Engineer: A glutamate on a loop stands out in the otherwise helical site on our target, a transient receptor ion channel domain-containing protein from Neoptera.

The target sequence is MADEKKHLDGVGLQIEGPGISFKRPVEMPNLPKSLSLEEKKYLLAVERGDAANVRRILQRAHRRHNIDMNCADSLGRGALVLAIEGENLEMVELLVVMGVETRDALLHAINSEFVEAVELLNYK

The starting minibinder, 90 residues long, is SEGRFRQARRDLEALAGVTENPEIKKYARILIIILERIRKGKGDPEVLRAFLERLYRRVERMEPKSPADKAHKELLMYLISVQLELLAAQ

A model of the two together, with the target as the first chain:
Amino acid sequence: MADEKKHLDGVGLQIEGPGISFKRPVEMPNLPKSLSLEEKKYLLAVERGDAANVRRILQRAHRRHNIDMNCADSLGRGALVLAIEGENLEMVELLVVMGVETRDALLHAINSEFVEAVELLNYK
Amino acid sequence: SEGRFRQARRDLEALAGVTENPEIKKYARILIIILERIRKGKGDPEVLRAFLERLYRRVERMEPKSPADKAHKELLMYLISVQLELLAAQ
């Protein structure tokens, strides 16, 4: 029989199905992430385009390890995404030079149609 | 095959170099980068496909302002479809 037969296979899958009922989002997926005060200042400086302050914050973070430079806001946006949304190429370049992870940033730059960021992130 | 990728890249570079329409030039430059990622097998193919399909529809709705714009628009749509074929073949 080509269909799933043994309850075993169906059991694993059906455990997902019935529970169903609608339940799966017991978690609150949009719950704000817990950022430290310094991490909030960092992301705000990025969003505002304050490159001097961002450089200073990240230089300090390198020495003191006081923030996660790859932290994200409550919408899941990290520093690179914020810089791309602000169309701020200088900030994108600064964040890359300072070692921020580029994970999905290239795809976000493509979706934002920010060609200079796409080119910069692709050559990394 | 590598020949198809090389030809698509040449066509995109030529379009980006010749078109005076800034939107078409922007999309041609982005498509060069997507083409290289398809060739190297980098990136999530579902996400790349969704972007290419959305871009095709957006370019399709563009209103050309000259016969050159119309020709460049039609070439761009063709090149997007070539990339979709190349992506599907990966």

Analyst: Nothing here comes from an assay; the structures and all effects on binding are a model's predictions. Each round makes a substitution in the binder and compares it with the reference, the best design so far.

Engineer: The start has no reliable placement on the target, so Tyr27, in binder helix 2, has no assignable contacts. What is your verdict on Tyr27Asn: a help, a hindrance, or neither?

Analyst: A predicted hindrance. The variant cannot be placed reliably either, so contacts offer no explanation.

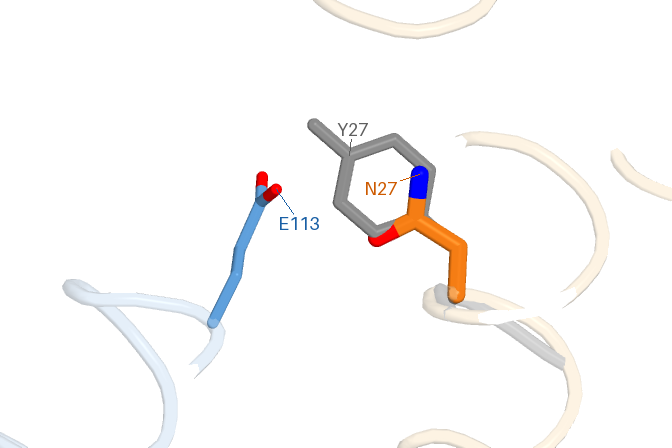
Tyr27Asn is shown with target Glu113, the old side chain in gray, the new in orange and the target in blue. Here and below, any dashes link polar atoms that lie close in one sampled model; the text follows the consensus of the predictions, so the two can differ.

Engineer: Its neighbour Lys26 also has no defined partner. How do you rate Lys26Asn: helps, hurts, or neutral?

Analyst: It hurts, by prediction. A positive charge is removed, but with the pose still uncertain, I cannot tie that to any interaction.

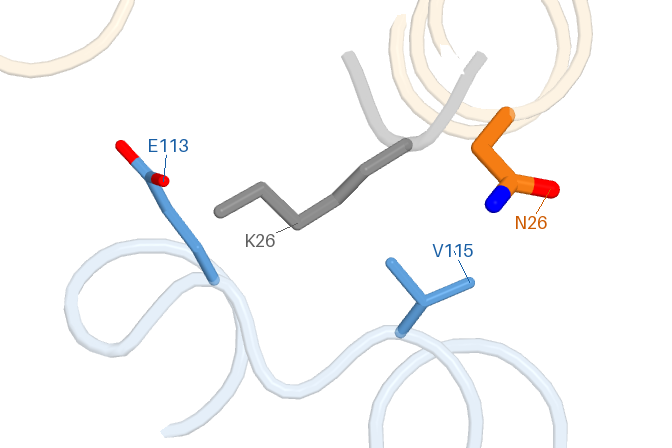
Lys26Asn is shown with target Glu113 and Val115.

Engineer: Arg29, on the same helix, is equally hard to place. Would Arg29Thr help or hurt the interaction?

Analyst: Hurt, the model says, and no dependable pose emerges. Threonine generally suits helices less well than arginine, which may contribute. The start remains the reference.

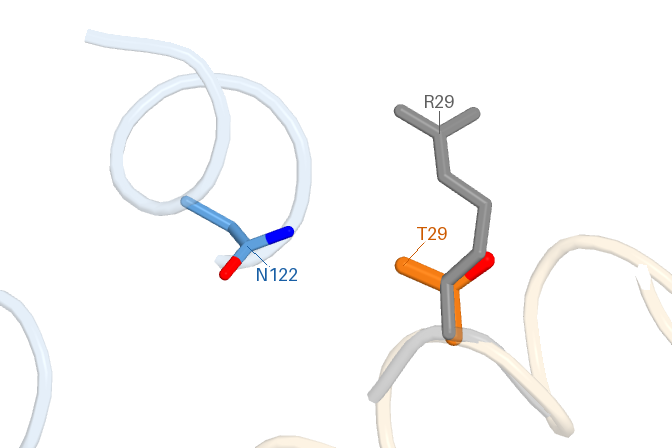
Arg29Thr is shown with target Asn122.

Engineer: Ile33 lies a turn further along, its contacts also unknown. Is Ile33Val a help, a hindrance, or neither?

Analyst: A large predicted help, and it becomes the reference. The binder now has a credible pose, with Val33 against target Val118 and Asn122. Valine keeps isoleucine's branched, nonpolar character with one carbon fewer, which probably lets the helix settle closer.

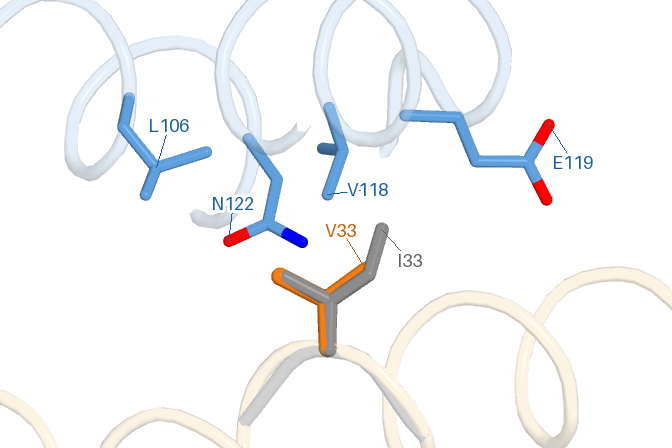
Ile33Val is shown with target Leu106, Val118, Glu119 and Asn122.

Engineer: With Val33 resting on target Val118 and Asn122, how do you rate Val33Leu?

Analyst: It hurts predicted binding badly, and the pose becomes uncertain again. Leucine is as large as isoleucine but branches differently, so size looks like the problem for both.

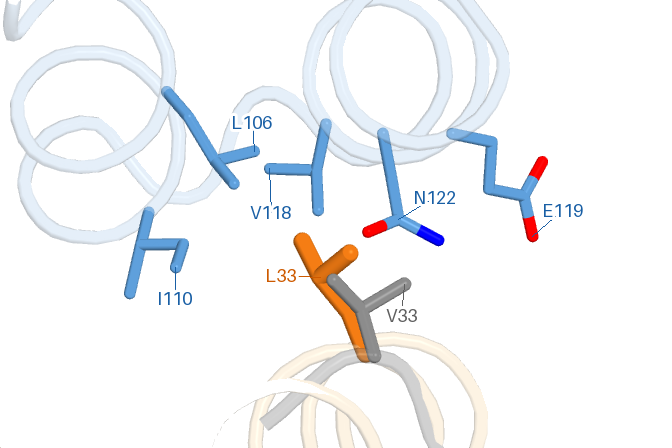
Val33Leu is overlaid on the reference pose with target Leu106, Ile110, Val118, Glu119 and Asn122.

Engineer: Arg37, in helix 2, leans on target Leu106. Would Arg37Gln help or hurt?

Analyst: Help, as modelled, so the reference now carries Ile33Val/Arg37Gln. Gln37 still meets target Leu106. A shorter, uncharged side chain may sit more comfortably beside that nonpolar residue, since shielding a charge from water is costly.

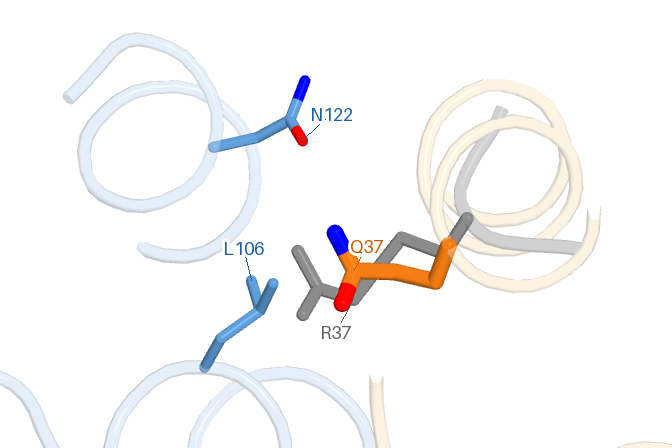
Arg37Gln is shown with target Leu106 and Asn122.

Engineer: In this reference, Arg29 lies against target Val115 and forms a salt bridge with target Glu119. Your verdict on Arg29Ser?

Analyst: A major hindrance in the prediction. Ser29 keeps no stable contact with the target. Arginine offers both a long stem for packing and a charged tip, and losing them probably explains the drop.

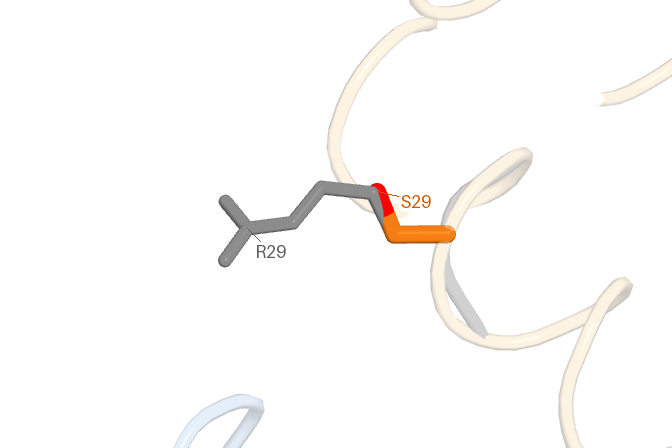
Arg29Ser is shown with no target residue near enough to draw.

Engineer: Over in helix 3, Phe51 touches target Ile110 and Glu113, the loop glutamate. Rate Phe51Trp: helps, hurts, or neutral?

Analyst: It hurts, by computation. Trp51 meets target Leu106, Leu107 and Ile110, while binder Lys26 and Tyr27 gain contact with target Glu113, including a hydrogen bond from the tyrosine. Those gains do not explain the decline; perhaps the larger ring fits less comfortably.

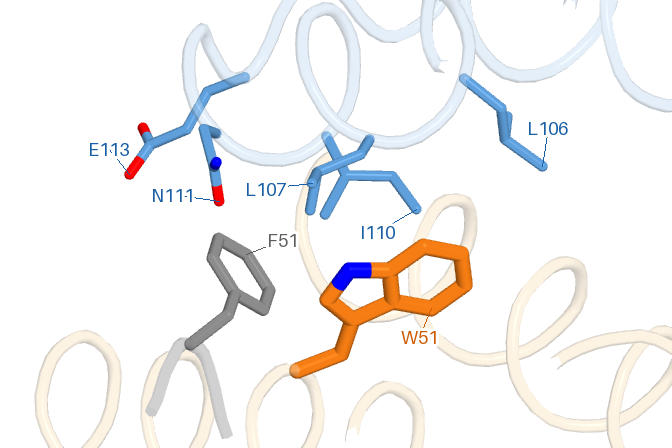
Phe51Trp is shown with target Leu106, Leu107, Ile110, Asn111 and Glu113.

Engineer: Val33 now nestles among target Leu106, Val118 and Asn122. Would Val33Met help or hurt?

Analyst: Hurt, severely, according to the model, which no longer places the binder reliably. Even flexible methionine fares poorly, like leucine and isoleucine, suggesting there is little room beyond valine.

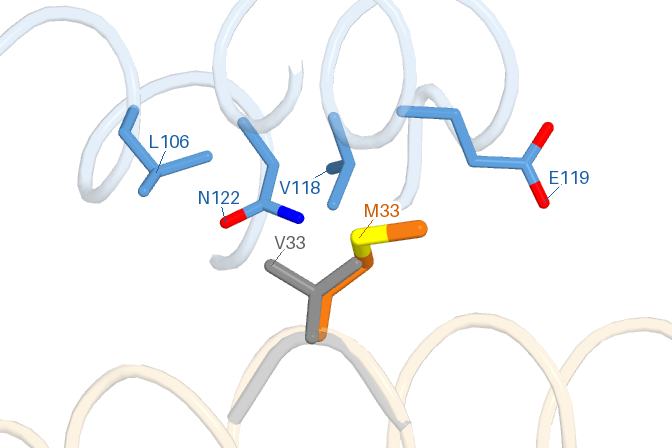
Val33Met is overlaid on the reference pose with target Leu106, Val118, Glu119 and Asn122.

Engineer: Asp44, in a binder loop, only grazes target Leu107. Is Asp44Glu a help, a hindrance, or neither?

Analyst: Neither, really, in the prediction, so Asp44 stays. The longer Glu44 rests against target Leu107 but brings its negative charge near target Asp104. The packing and the repulsion may cancel.

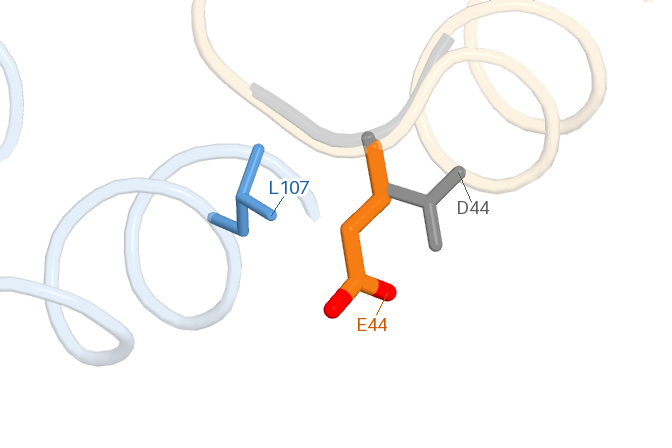
Asp44Glu is shown with target Leu107.

Engineer: Ile34, in helix 2, sits against target Ile110. How do you rate Ile34Met?

Analyst: It is expected to hurt. Met34 only brushes that residue. Both side chains are nonpolar, so the branched shape of isoleucine probably supplies a snugger fit than a slender, flexible chain.

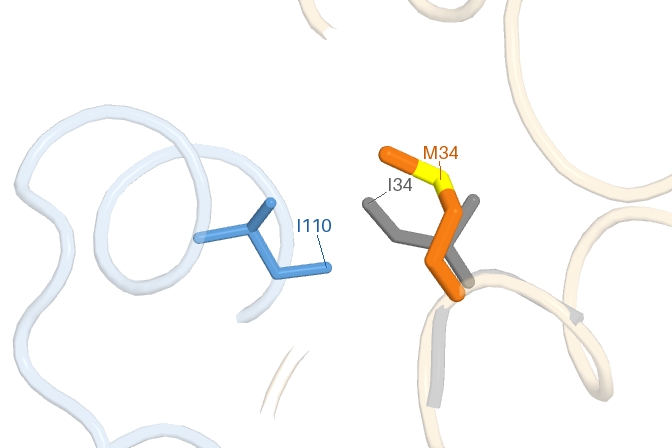
Ile34Met is shown with target Ile110.

Engineer: Arg58, in helix 3, forms a salt bridge with target Glu113. Would Arg58Lys help or hurt?

Analyst: Help, the model predicts, and it joins the reference. Lys58 keeps the bridge, while binder Tyr27 gains a hydrogen bond to target Glu113 and binder Arg54 gains one to the backbone of target Asn111. Lysine's smaller charged tip may give these neighbours room to engage.

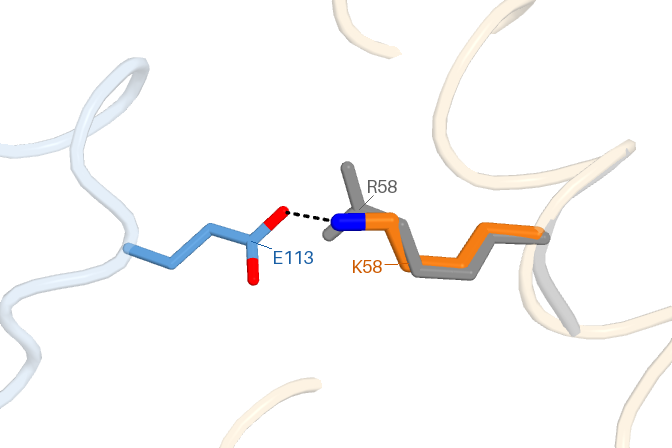
Arg58Lys is shown with target Glu113.

Engineer: Phe51 now lies against target Ile110 and Asn111. What is your verdict on Phe51Leu?

Analyst: A computed hindrance. Leu51 keeps both partners, but the binder shifts: its Gln37 gains a hydrogen bond to target Asn122, and its Tyr27 loses the one to target Glu113. With tryptophan also worse, phenylalanine's size and flat shape seem to matter.

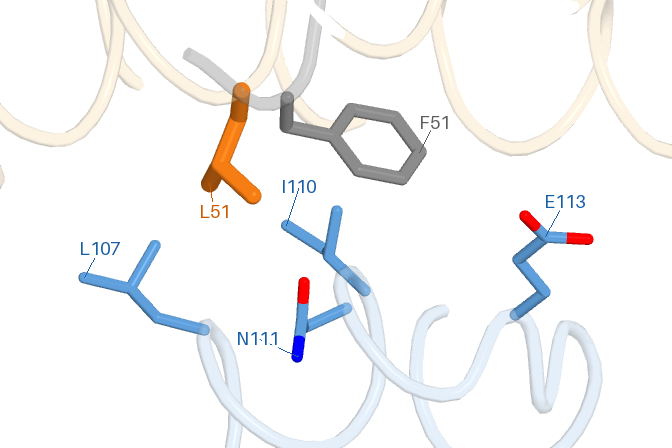
Phe51Leu is shown with target Leu107, Ile110, Asn111 and Glu113.

Engineer: Glu20 sits in a binder loop without lasting target contact. Rate Glu20Gln: helps, hurts, or neutral?

Analyst: Neutral, as predicted, and it is not carried forward. Gln20 finds no regular partner either, so the charge here probably matters little to the interface.

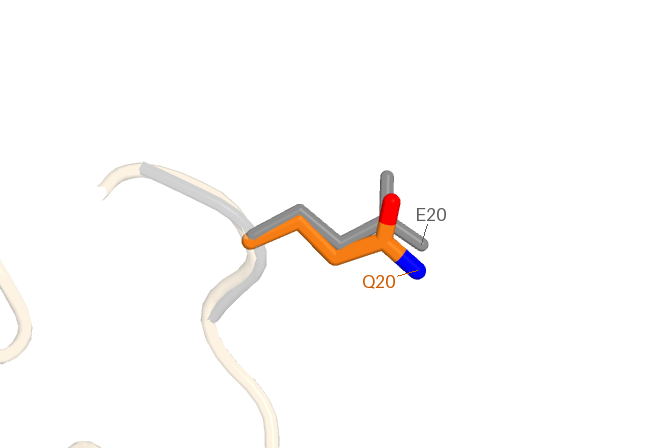
Glu20Gln is shown with no target residue within drawing range.

Engineer: Glu53, in helix 3, likewise has no consistent target partner. Would Glu53Ser help or hurt?

Analyst: Neither, really; predicted binding is about the same, and the reference stands. The pose moves, but Ser53 makes no lasting contact, which suggests this position contributes little directly.

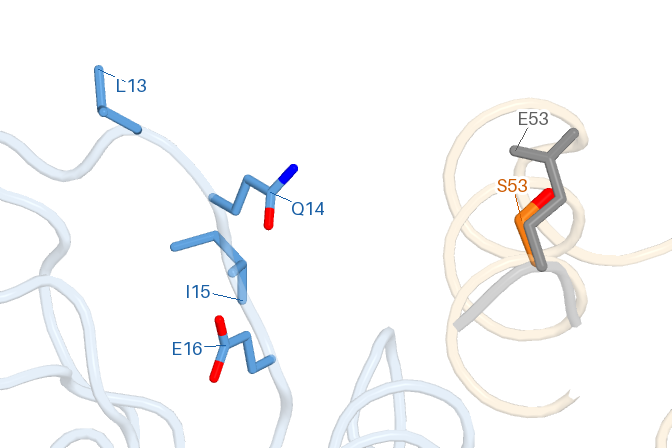
Glu53Ser is shown with target Leu13, Gln14, Ile15 and Glu16.

Engineer: Arg29 runs along target Val115 and Glu119, pairing with the latter's charge. Is Arg29Leu a help, a hindrance, or neither?

Analyst: A large hindrance, by prediction. Leu29 still touches target Val115, but the salt bridge goes, the pose shifts, and binder Glu36 loses its hydrogen bond to target Asn122. Nonpolar contact alone apparently cannot replace arginine.

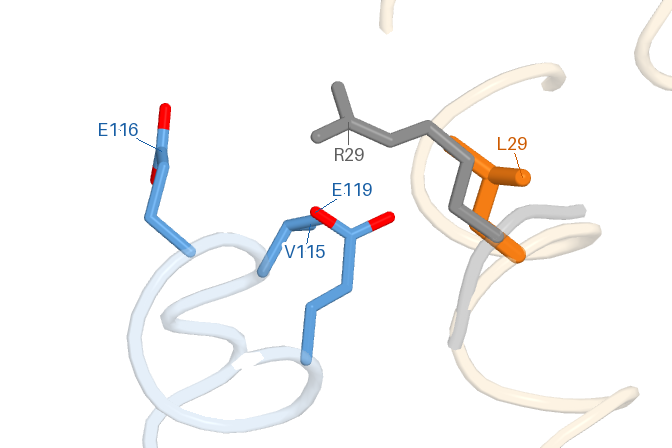
Arg29Leu is shown with target Val115, Glu116 and Glu119.

Engineer: Starting from that same packing and salt bridge, how do you rate Arg29Val?

Analyst: It hurts greatly in the model. The binder moves, and Val29 touches target Glu119 with no charge to offer it. Threonine, serine, leucine and valine all lack arginine's reach and positive charge, so either or both could be decisive.

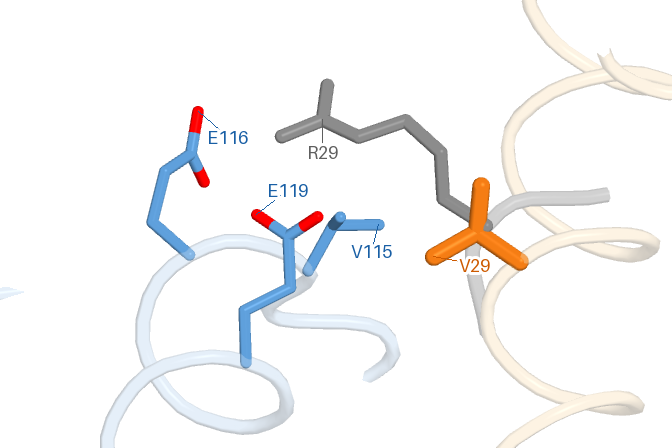
Arg29Val is shown with target Val115, Glu116 and Glu119.

Engineer: Glu46, in helix 3, makes no persistent contact with the target. Would Glu46Asp help or hurt?

Analyst: Neither, as computed, so Glu46 stays. The pose changes, yet Asp46 remains without a stable partner. Shortening an unengaged side chain while keeping its charge probably costs little.

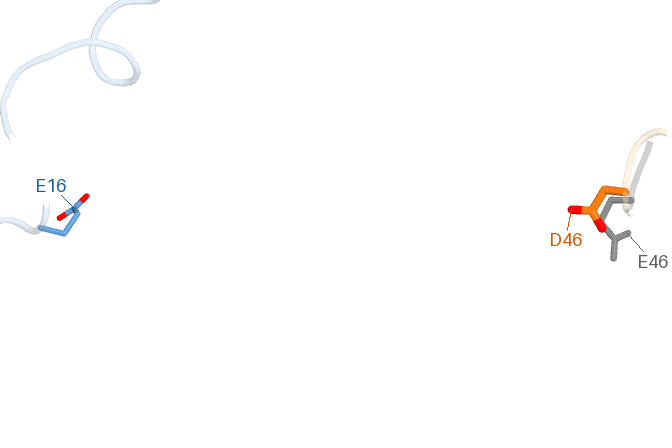
Glu46Asp is shown with target Glu16.

Engineer: Back at Phe51, against target Ile110 and Asn111, what is your verdict on Phe51His?

Analyst: A severe predicted hindrance. His51 touches the same residues from a shifted pose. Its ring is smaller and more polar, and likely covers target Ile110 less well. An aromatic ring alone does not seem sufficient.

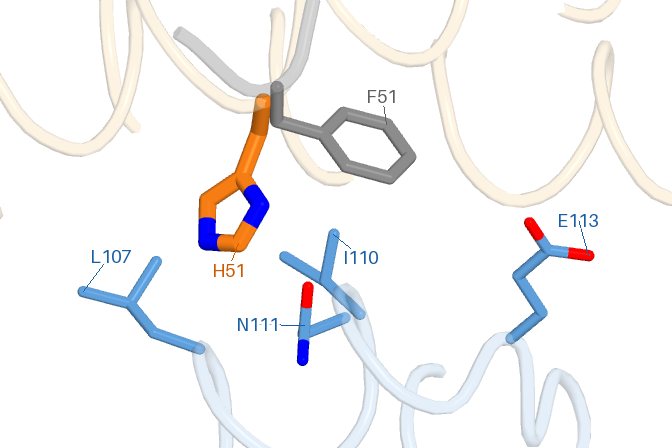
Phe51His is shown with target Leu107, Ile110, Asn111 and Glu113.

Engineer: Which design comes out best overall?

Analyst: The one carrying Ile33Val/Arg37Gln/Arg58Lys. It has a confidently modelled interface and is predicted to bind far better than the start.

Its sequence is SEGRFRQARRDLEALAGVTENPEIKKYARILIVILEQIRKGKGDPEVLRAFLERLYRKVERMEPKSPADKAHKELLMYLISVQLELLAAQ

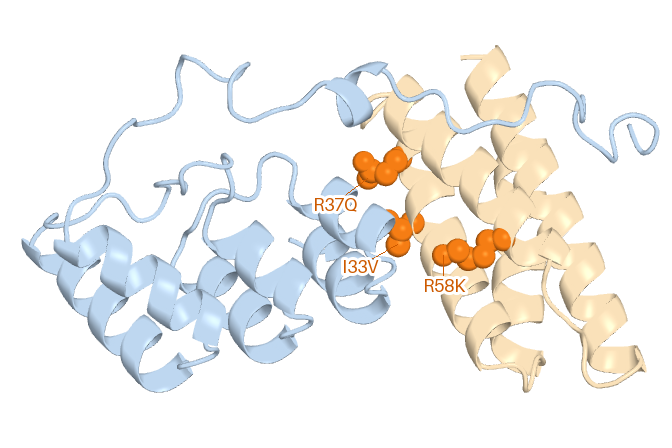
The whole final complex is shown with the target pale blue, the binder pale orange and the side chains that differ from the start as orange spheres.

Engineer: What does this target want from a binder?

Analyst: The predictions favor a closely fitted nonpolar core built from binder helices 2 and 3. That means a small valine at position 33 against target Leu106, Val118 and Asn122, with isoleucine at 34 and phenylalanine at 51 covering target Ile110. At 37, neutral glutamine is preferred to arginine beside target Leu106. Binder Ile30 also meets target Ile110, Glu113 and Val115, and binder Val47 and Leu48 cover target Leu107, though no round tests those positions.

Around that core, they favor long, positive side chains facing the target's glutamates: binder Arg29 for Glu119 and binder Lys58 for Glu113. That loop glutamate also takes salt bridges from binder Lys26 and Arg54 and a hydrogen bond from binder Tyr27.

They argue against side chains larger than valine at 33, short or uncharged ones at 29, methionine at 34, and bulkier, smaller or more polar replacements at 51. The substitutions tried at binder positions 20, 44, 46 and 53, which have little or no hold on the target, make little predicted difference.